Scientist: The site on this Hpt domain-containing protein from Phaeodactylibacter sp. mixes oily side chains with acidic and polar ones. How can a minibinder cover the oily parts without leaving polar groups cut off from water and unpaired?

The target sequence is: MPYRYIDLSYLGIIAGEDAETRKQLLALLIEDLEEQLPALGQLFRQQDWPALFSVSHHLKSTFAFAGNEGMTSANRLIERHLREAPDGPQQDFIAAQVEAMESLLPQVLAELRQEYQKT

The starting binder is: MEEEEEEKEKLKELLENMAEMFFRFYERYTGNPEIAVEFEEVKKQVKKWLSSDEPDEEDFEKIFRDLRKLLRKAVKDSRDGRDRRRRRRRR

A model of the two together, with the target as the first chain:
């Protein structure tokens, strides 16, 4: 049965037929999401807009490889908004995007871990 | 904007993401200086391709294969160096 919250087609393109490479990339995604997404939420609550932009930029590739459109879209909106209004971002707009990513994280991690255990 | 321009942007995004993922993997799980030298050479080719007004598809395919080979090499290096995985010296 295909995954509901992740799409590993992009990761598969990168890893090719090498199962060990694929498994190590999955481990990297899991660790990065566990560390950086909570950091993103904390930086938003601290109103540290430059640091929030930096973490958002960092996570762009991570979300692309996990293949969750909701996280990818929310993150792009945050990055663009902070680029266009670095000194006065609309906080309720950013909050909605952060909440969307935070609500998806448990399901994304569960499916990444399930895939990791298969190999 | 033509479909050709949209496809170029997708290829650029793929290559950027692949290079970034390799860099993160290298930093976290490897540190072999020979692999680092190889990555710096491929990174120059990525930069050149990304900045080109008329990027060549054959060059893209070569860069993509080189990055994938480097990923496999880095993974193998991290396994082969299990007992001696650090690059730091003992006293």
């Amino acid at each position: 049965m295909p995954y509901r919250y992740i799409d590993l087609s992009y990761l598969g393109i990168i890893a090719g037929e090498d199962a060990e490479t694929r498994k190590q990339l999955l481990a990297l995604l899991i660790e990065d999401l566990e560390e950086q997404l909570p950091a993103l939420g904390q930086l938003f609550r601290q109103q540290d807009w430059p640091a929030l932009f930096s973490v958002s930029h960092h996570l762009k590739s991570t979300f692309a490889f996990a293949g969750n459109e909701g996280m990818t879209s929310a993150n792009r909106l945050i990055e663009r908004h902070l680029r266009e209004a670095p000194d006065g971002p609309q906080q309720d707009f950013i909050a909605a995007q952060v909440e969307a990513m935070e609500s998806l994280l448990p399901q994304v991690l569960a499916e990444l871990r399930q895939e990791y255990q298969k190999t | 904007m033509e479909e050709e321009e949209e496809e170029k942007e997708k290829l650029k995004e793929l290559l950027e993401n692949m290079a970034e993922m390799f860099f993160r993997f290298y930093e976290r799980y490897t540190g072999n200086p020979e692999i680092a030298v190889e990555f710096e050479e491929v990174k120059k080719q990525v930069k050149k391709w990304l900045s080109s007004d008329e990027p060549d598809e054959e060059d893209f395919e070569k860069i993509f294969r080189d990055l994938r080979k480097l990923l496999r090499k880095a993974v193998k290096d991290s396994r082969d160096g299990r007992d001696r995985r650090r690059r730091r010296r003992r006293r």

Colleague: The binder approaches with its first and third helices. Each variant is compared with the incumbent, the best design so far. All structures and binding effects here are computed, not measured.

Scientist: Take Leu14Ile, Arg24Phe and Arg68Glu together. In the binder's first helix, Leu14 touches target Tyr10, while Arg24 pairs with target Asp32 and hydrogen-bonds to Ser61, Thr62 and the His58 backbone. In its third, Arg68 hydrogen-bonds to the backbone of target Ile13 and Ile14. Would this be a step backward?

Colleague: Yes, predicted binding worsens greatly. Binder Ile14 keeps its contact and Phe24 meets target Leu28 and His58, but Glu68 hardly reaches the target. Losing both arginines' polar bonds may be responsible, though the effects cannot be separated.

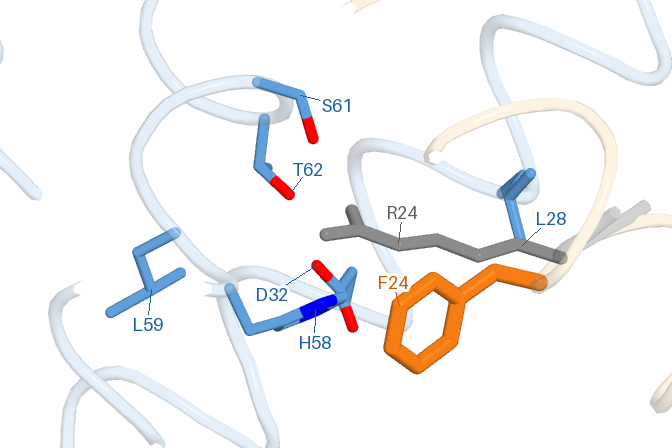
Arg24Phe, with the old side chain gray, the new one orange and target residues, including Asp32 and His58, blue. Throughout, dashed lines are the polar contacts of just the one model drawn; the discussion ignores those that don't recur across predictions.

Scientist: Will Arg24Ser alone, replacing that partner of target Asp32, let the modelled binder engage more strongly?

Colleague: No, less strongly in the prediction. Serine only grazes target His58, and is probably too short to replace the arginine's contacts.

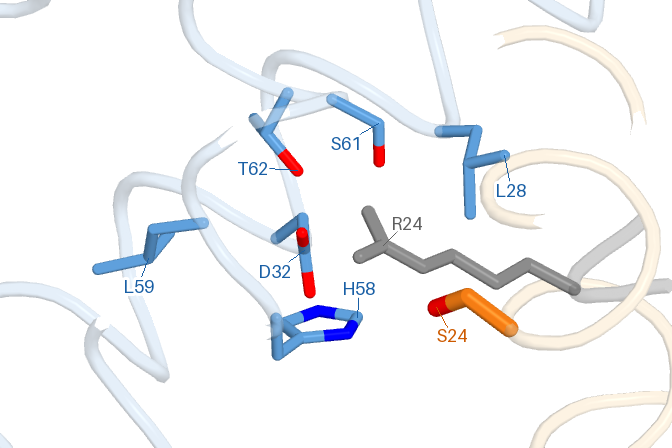
Arg24Ser beside target Asp32, His58, Ser61 and Thr62.

Scientist: Binder Phe25, in the first helix, rests on target Gln24 and Leu28. Is Phe25Tyr predicted to bind less well than the incumbent?

Colleague: No, comparable binding is predicted. Tyrosine touches the same residues, so its hydroxyl seems to add little. The starting design stays.

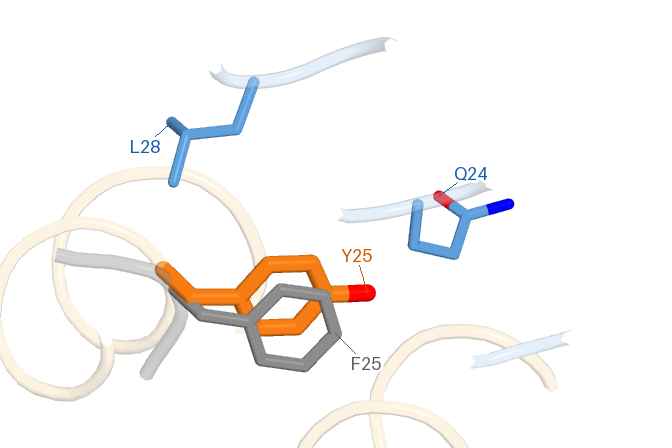
Phe25Tyr beside target Gln24 and Leu28.

Scientist: Binder Arg79, in the third helix, lies against target Glu20. Would Arg79Val be a step backward?

Colleague: No, a predicted step forward, and it is carried on. Valine also touches target Glu20, and binder Tyr29 gains packing against target Glu31. The arginine has no salt bridge here to lose, so a compact side chain may suffice.

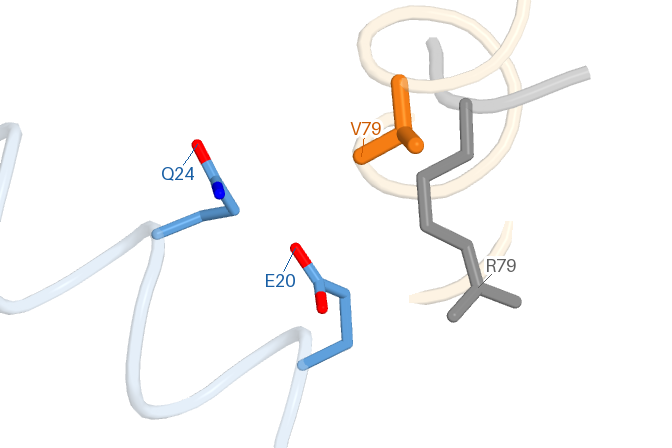
Arg79Val beside target Glu20 and Gln24.

Scientist: Binder Leu14 now touches target Tyr10 and Ile13, binder Glu20 touches target Ser61, and third-helix Phe64 touches target Ile13. Will Leu14Ile, Glu20Gln and Phe64Gln strengthen predicted engagement?

Colleague: No, it is predicted to be far weaker. Isoleucine retains only target Tyr10, and both glutamines scarcely meet their partners. Reduced nonpolar cover over target Ile13 is a plausible cause.

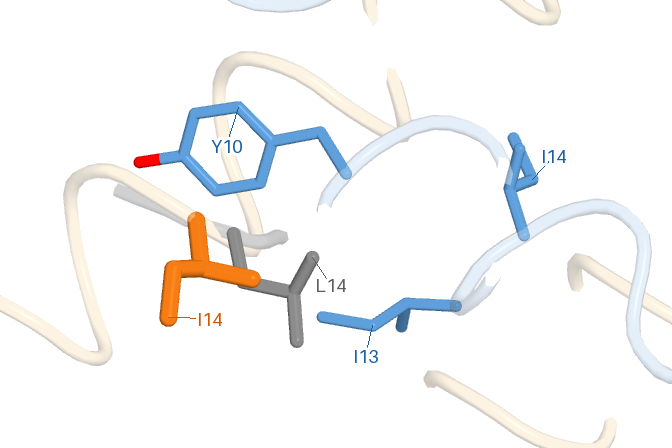
Leu14Ile beside target Tyr10, Ile13 and Ile14.

Scientist: Along the binder's third helix, Phe64 covers target Ile13, Arg68 bonds to the target backbone there, and Leu71 meets target Thr21 and Leu25. Is weaker binding predicted with Phe64Glu, Arg68His and Leu71Ile?

Colleague: Yes, much weaker binding is predicted. The binder cannot be placed reliably, so its new contacts are unknown and cannot explain the loss.

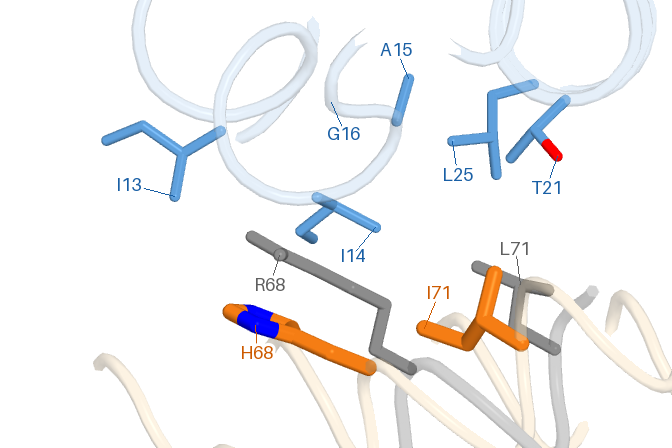
Arg68His and Leu71Ile with target Ile13, Ile14, Thr21 and Leu25.

Scientist: Binder Met21, in the first helix, sits among target Leu25, Leu28 and Phe65. Would Met21Leu set the binder back?

Colleague: No, predicted binding improves, making this the incumbent. Leucine keeps those partners, binder Glu20 gains a hydrogen bond to target His58, and binder Phe64 reaches target Ile14. Being less flexible, leucine may give up less freedom on entering this oily patch.

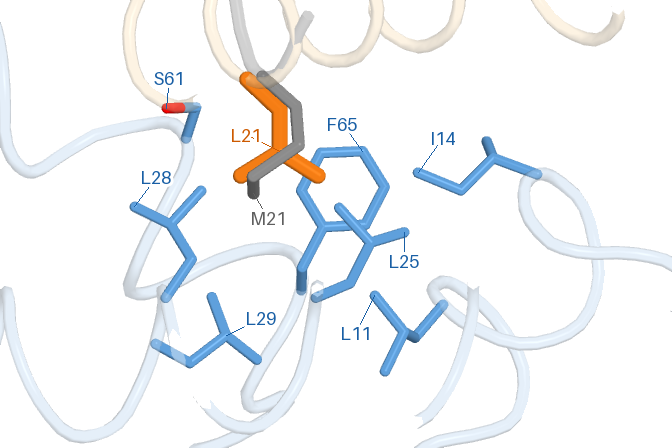
Met21Leu among target Leu25, Leu28 and Phe65.

Scientist: Binder Arg24 now touches target Leu28 and bonds with Asp32, His58 and Thr62. Will Arg24Phe alone let the modelled binder engage more strongly?

Colleague: No, far less strongly, by the prediction. The ring touches only target His58, and binder Asn17 and Glu20 lose contact with target Ser61. In this setting, apparently nothing compensates for the missing polar bonds.

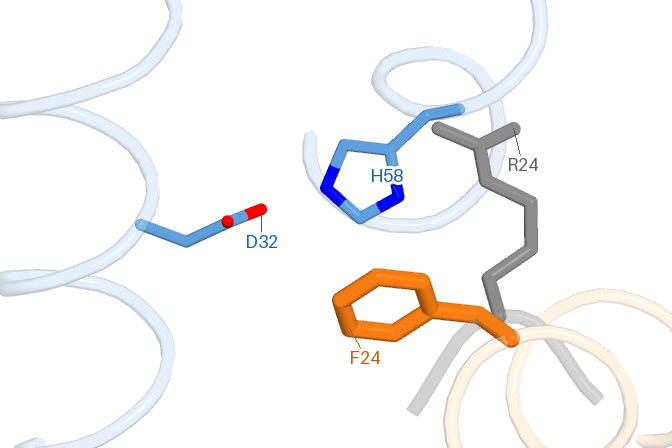
Arg24Phe near target Asp32 and His58, with the old binder laid onto the new pose.

Scientist: Leu14Ile, Arg24Gln and Leu71Asn alter the contacts with target Tyr10, the Asp32 region, and Thr21 and Leu25, respectively. Would poorer binding be expected?

Colleague: Yes, far poorer binding is expected. Glutamine touches target Leu28 and His58 and hydrogen-bonds to Ser61, but the isoleucine and asparagine make only glancing contact. Lost packing and the missing salt bridge may both contribute.

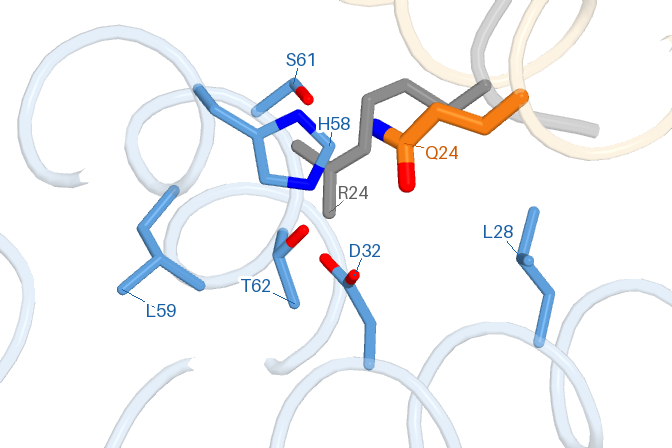
Arg24Gln beside target Leu28, His58 and Ser61.

Scientist: Binder Asn17, in the first helix, hydrogen-bonds to target Tyr10 and touches Ser61 and Phe65. Binder Arg24 pairs with target Asp32, and third-helix Arg72 with target Asp18. Would Asn17Asp, Arg24Phe and Arg72Gln be a step backward?

Colleague: No, a predicted step forward, and all three are kept. Aspartate hydrogen-bonds to both target Tyr10 and Ser61, phenylalanine lies against target Leu28 and His58, and glutamine touches target Asp18 without a salt bridge. Since Arg24Phe alone fares badly, one or both companions evidently matter. A carboxylate accepting bonds from two hydroxyls could explain this, but no variant isolates it.

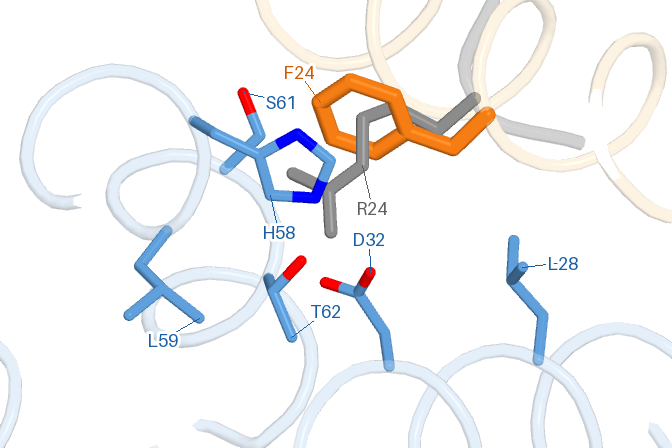
Arg24Phe beside target Leu28, His58 and Ser61.

Scientist: Binder Arg68 bonds to the backbone of target Ile13 and Ile14, while binder loop residues Asp56 and Arg90 make no lasting contact. Will Asp56Thr, Arg68Gln and Arg90Gly strengthen predicted engagement?

Colleague: No, it is predicted to be about as strong, so the incumbent stays. The loop positions remain unengaged, and glutamine keeps both backbone bonds, suggesting that hydrogen bonding matters more than charge there.

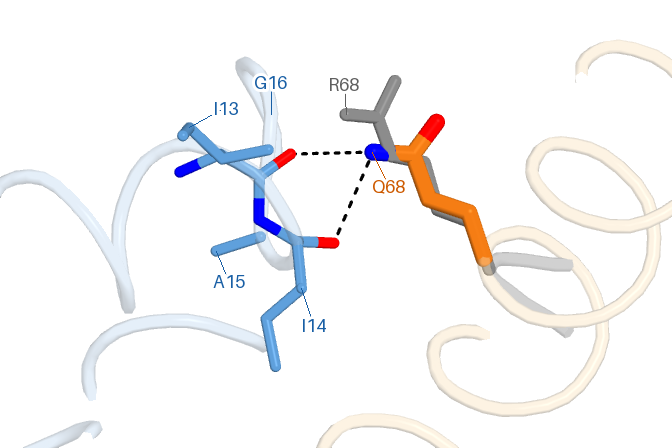
Arg68Gln beside target Ile13, Ile14, Ala15 and Gly16.

Scientist: Binder Tyr29, in the first helix, lies against target Leu28 and Glu31 and hydrogen-bonds to the latter. Is Tyr29Lys predicted to bind less well?

Colleague: Yes, weaker binding is predicted. Lysine forms a salt bridge with target Glu31 but leaves Leu28, and binder Arg28 loses its bridge to target Asp32. The new charge pair seemingly cannot repay those losses.

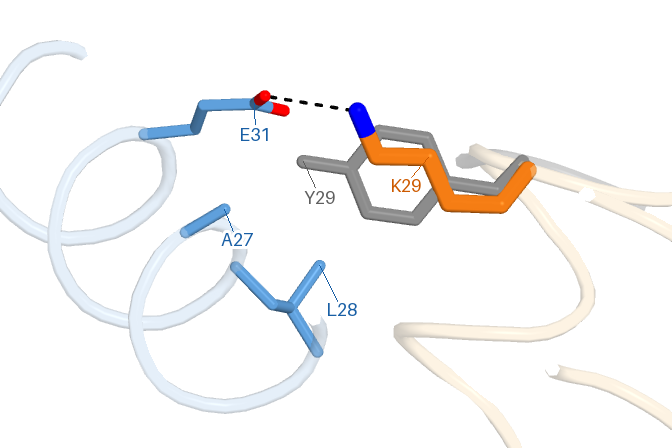
Tyr29Lys beside target Ala27, Leu28 and Glu31.

Scientist: Would Tyr29Asp, replacing the same ring over target Leu28 and Glu31, be a step backward?

Colleague: Yes, computed binding worsens sharply. Aspartate finds no stable contact. It forfeits the ring's packing, and target Glu31 probably repels it.

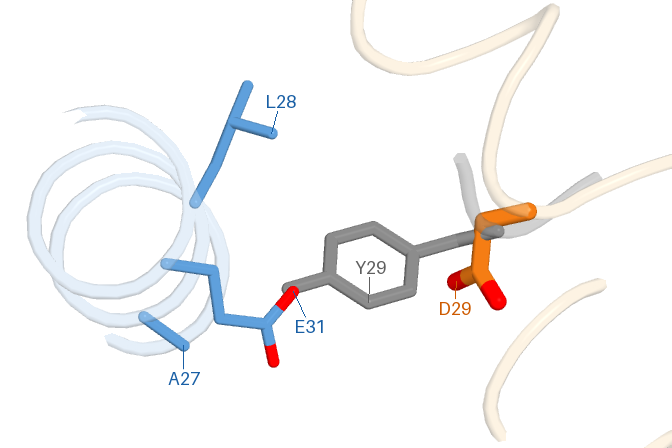
Tyr29Asp with target Ala27, Leu28 and Glu31.

Scientist: Binder Phe23, in the first helix, has no lasting target contact. Will Phe23Leu let the modelled binder engage more strongly?

Colleague: No, less strongly in the prediction. Leucine is equally unengaged, so direct contacts do not explain it. Binder Arg28 loses its bridge to target Asp32 and binder Phe64 leaves target Ile14, perhaps through a shift in the helices.

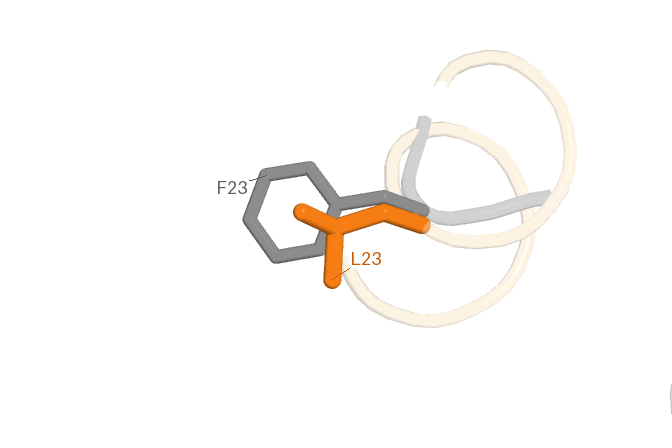
Phe23Leu, with no target residue close enough to draw.

Scientist: Arg68Lys replaces the hydrogen-bond donor to target Ile13 and Ile14. Is weaker binding predicted?

Colleague: Yes, far weaker binding is predicted. Lysine touches target Ile14 but makes neither backbone bond. Together with the glutamine variant, this suggests that donor geometry counts and positive charge is insufficient.

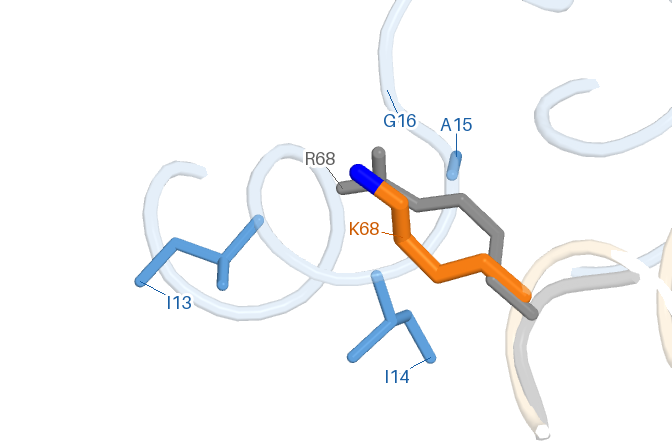
Arg68Lys beside target Ile13 and Ile14.

Scientist: Binder Ala36, in the second helix, makes no consistent contact with the target. Would Ala36Leu be a step backward?

Colleague: No, the prediction is more like standing still, and the change is not kept. Leucine also stays out of the interface, which probably explains it.

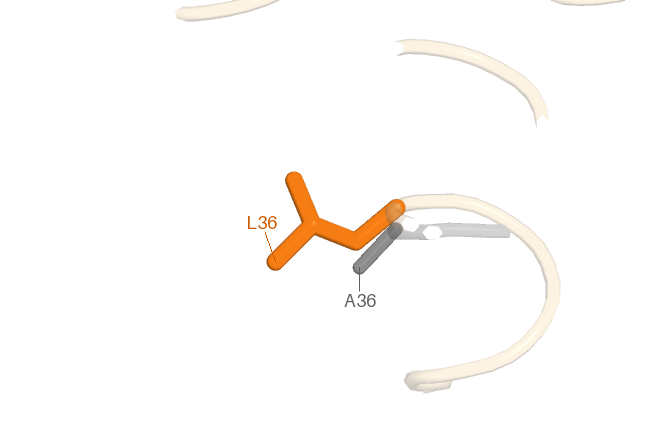
Ala36Leu, with no target residue near enough to show.

Scientist: Binder Arg28, in the first helix, forms salt bridges with target Glu31, Asp32 and Glu35. Will Arg28His strengthen predicted engagement?

Colleague: No, it is predicted to be much weaker. Histidine merely brushes target Glu35. Shorter and mostly uncharged, it is probably a poor match for this acidic cluster.

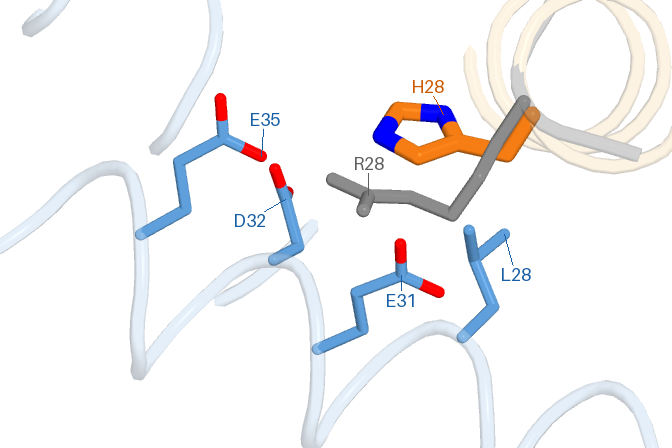
Arg28His with target Glu31, Asp32 and Glu35.

Scientist: Tyr29Lys again replaces the ring on target Leu28 and Glu31, now with Lys43Arg and Lys47Glu at second-helix positions outside the interface. Would poorer binding be expected?

Colleague: Yes, poorer binding is expected. Binder Lys29 again pairs with target Glu31, and the other two stay unengaged. The result resembles Tyr29Lys alone, pointing to the lost tyrosine.

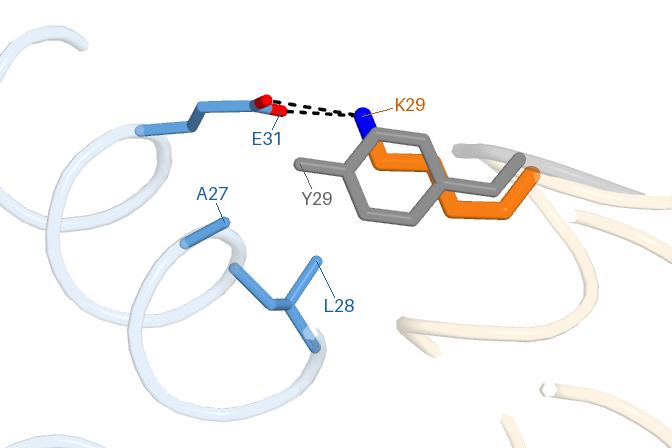
Tyr29Lys with target Ala27, Leu28 and Glu31.

Scientist: Which design comes out best overall?

Colleague: The one carrying Asn17Asp, Met21Leu, Arg24Phe, Arg72Gln and Arg79Val. It is predicted to bind far better than the start, with a confidently modelled interface.

Its sequence is: MEEEEEEKEKLKELLEDMAELFFFFYERYTGNPEIAVEFEEVKKQVKKWLSSDEPDEEDFEKIFRDLRKLLQKAVKDSVDGRDRRRRRRRR

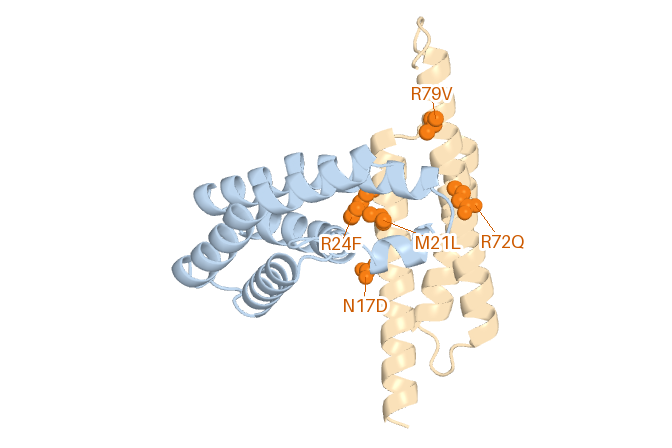
The whole final complex, with the target pale blue, the binder pale orange and side chains that differ from the start as orange spheres.

Scientist: So what does this target want from a binder?

Colleague: On the binder's first helix, the predictions favor leucine at 21 against target Leu25, Leu28 and Phe65, and arginine at 28 facing target Glu31, Asp32 and Glu35. They favor tyrosine at 29 for both packing and hydrogen bonding, and accept phenylalanine or tyrosine at 25. Phenylalanine at 24 is favored only in the variant with aspartate at 17 and glutamine at 72; otherwise arginine fares better.

On the third helix, they favor a donor at 68 that reaches the target backbone, arginine or apparently glutamine, and compact valine at 79. Keeping binder Leu14, Phe64 and Leu71 also looks useful, though that evidence comes from combined changes. They disfavor histidine at 28, lysine or aspartate at 29, lysine at 68, and even leucine at 23, outside the interface.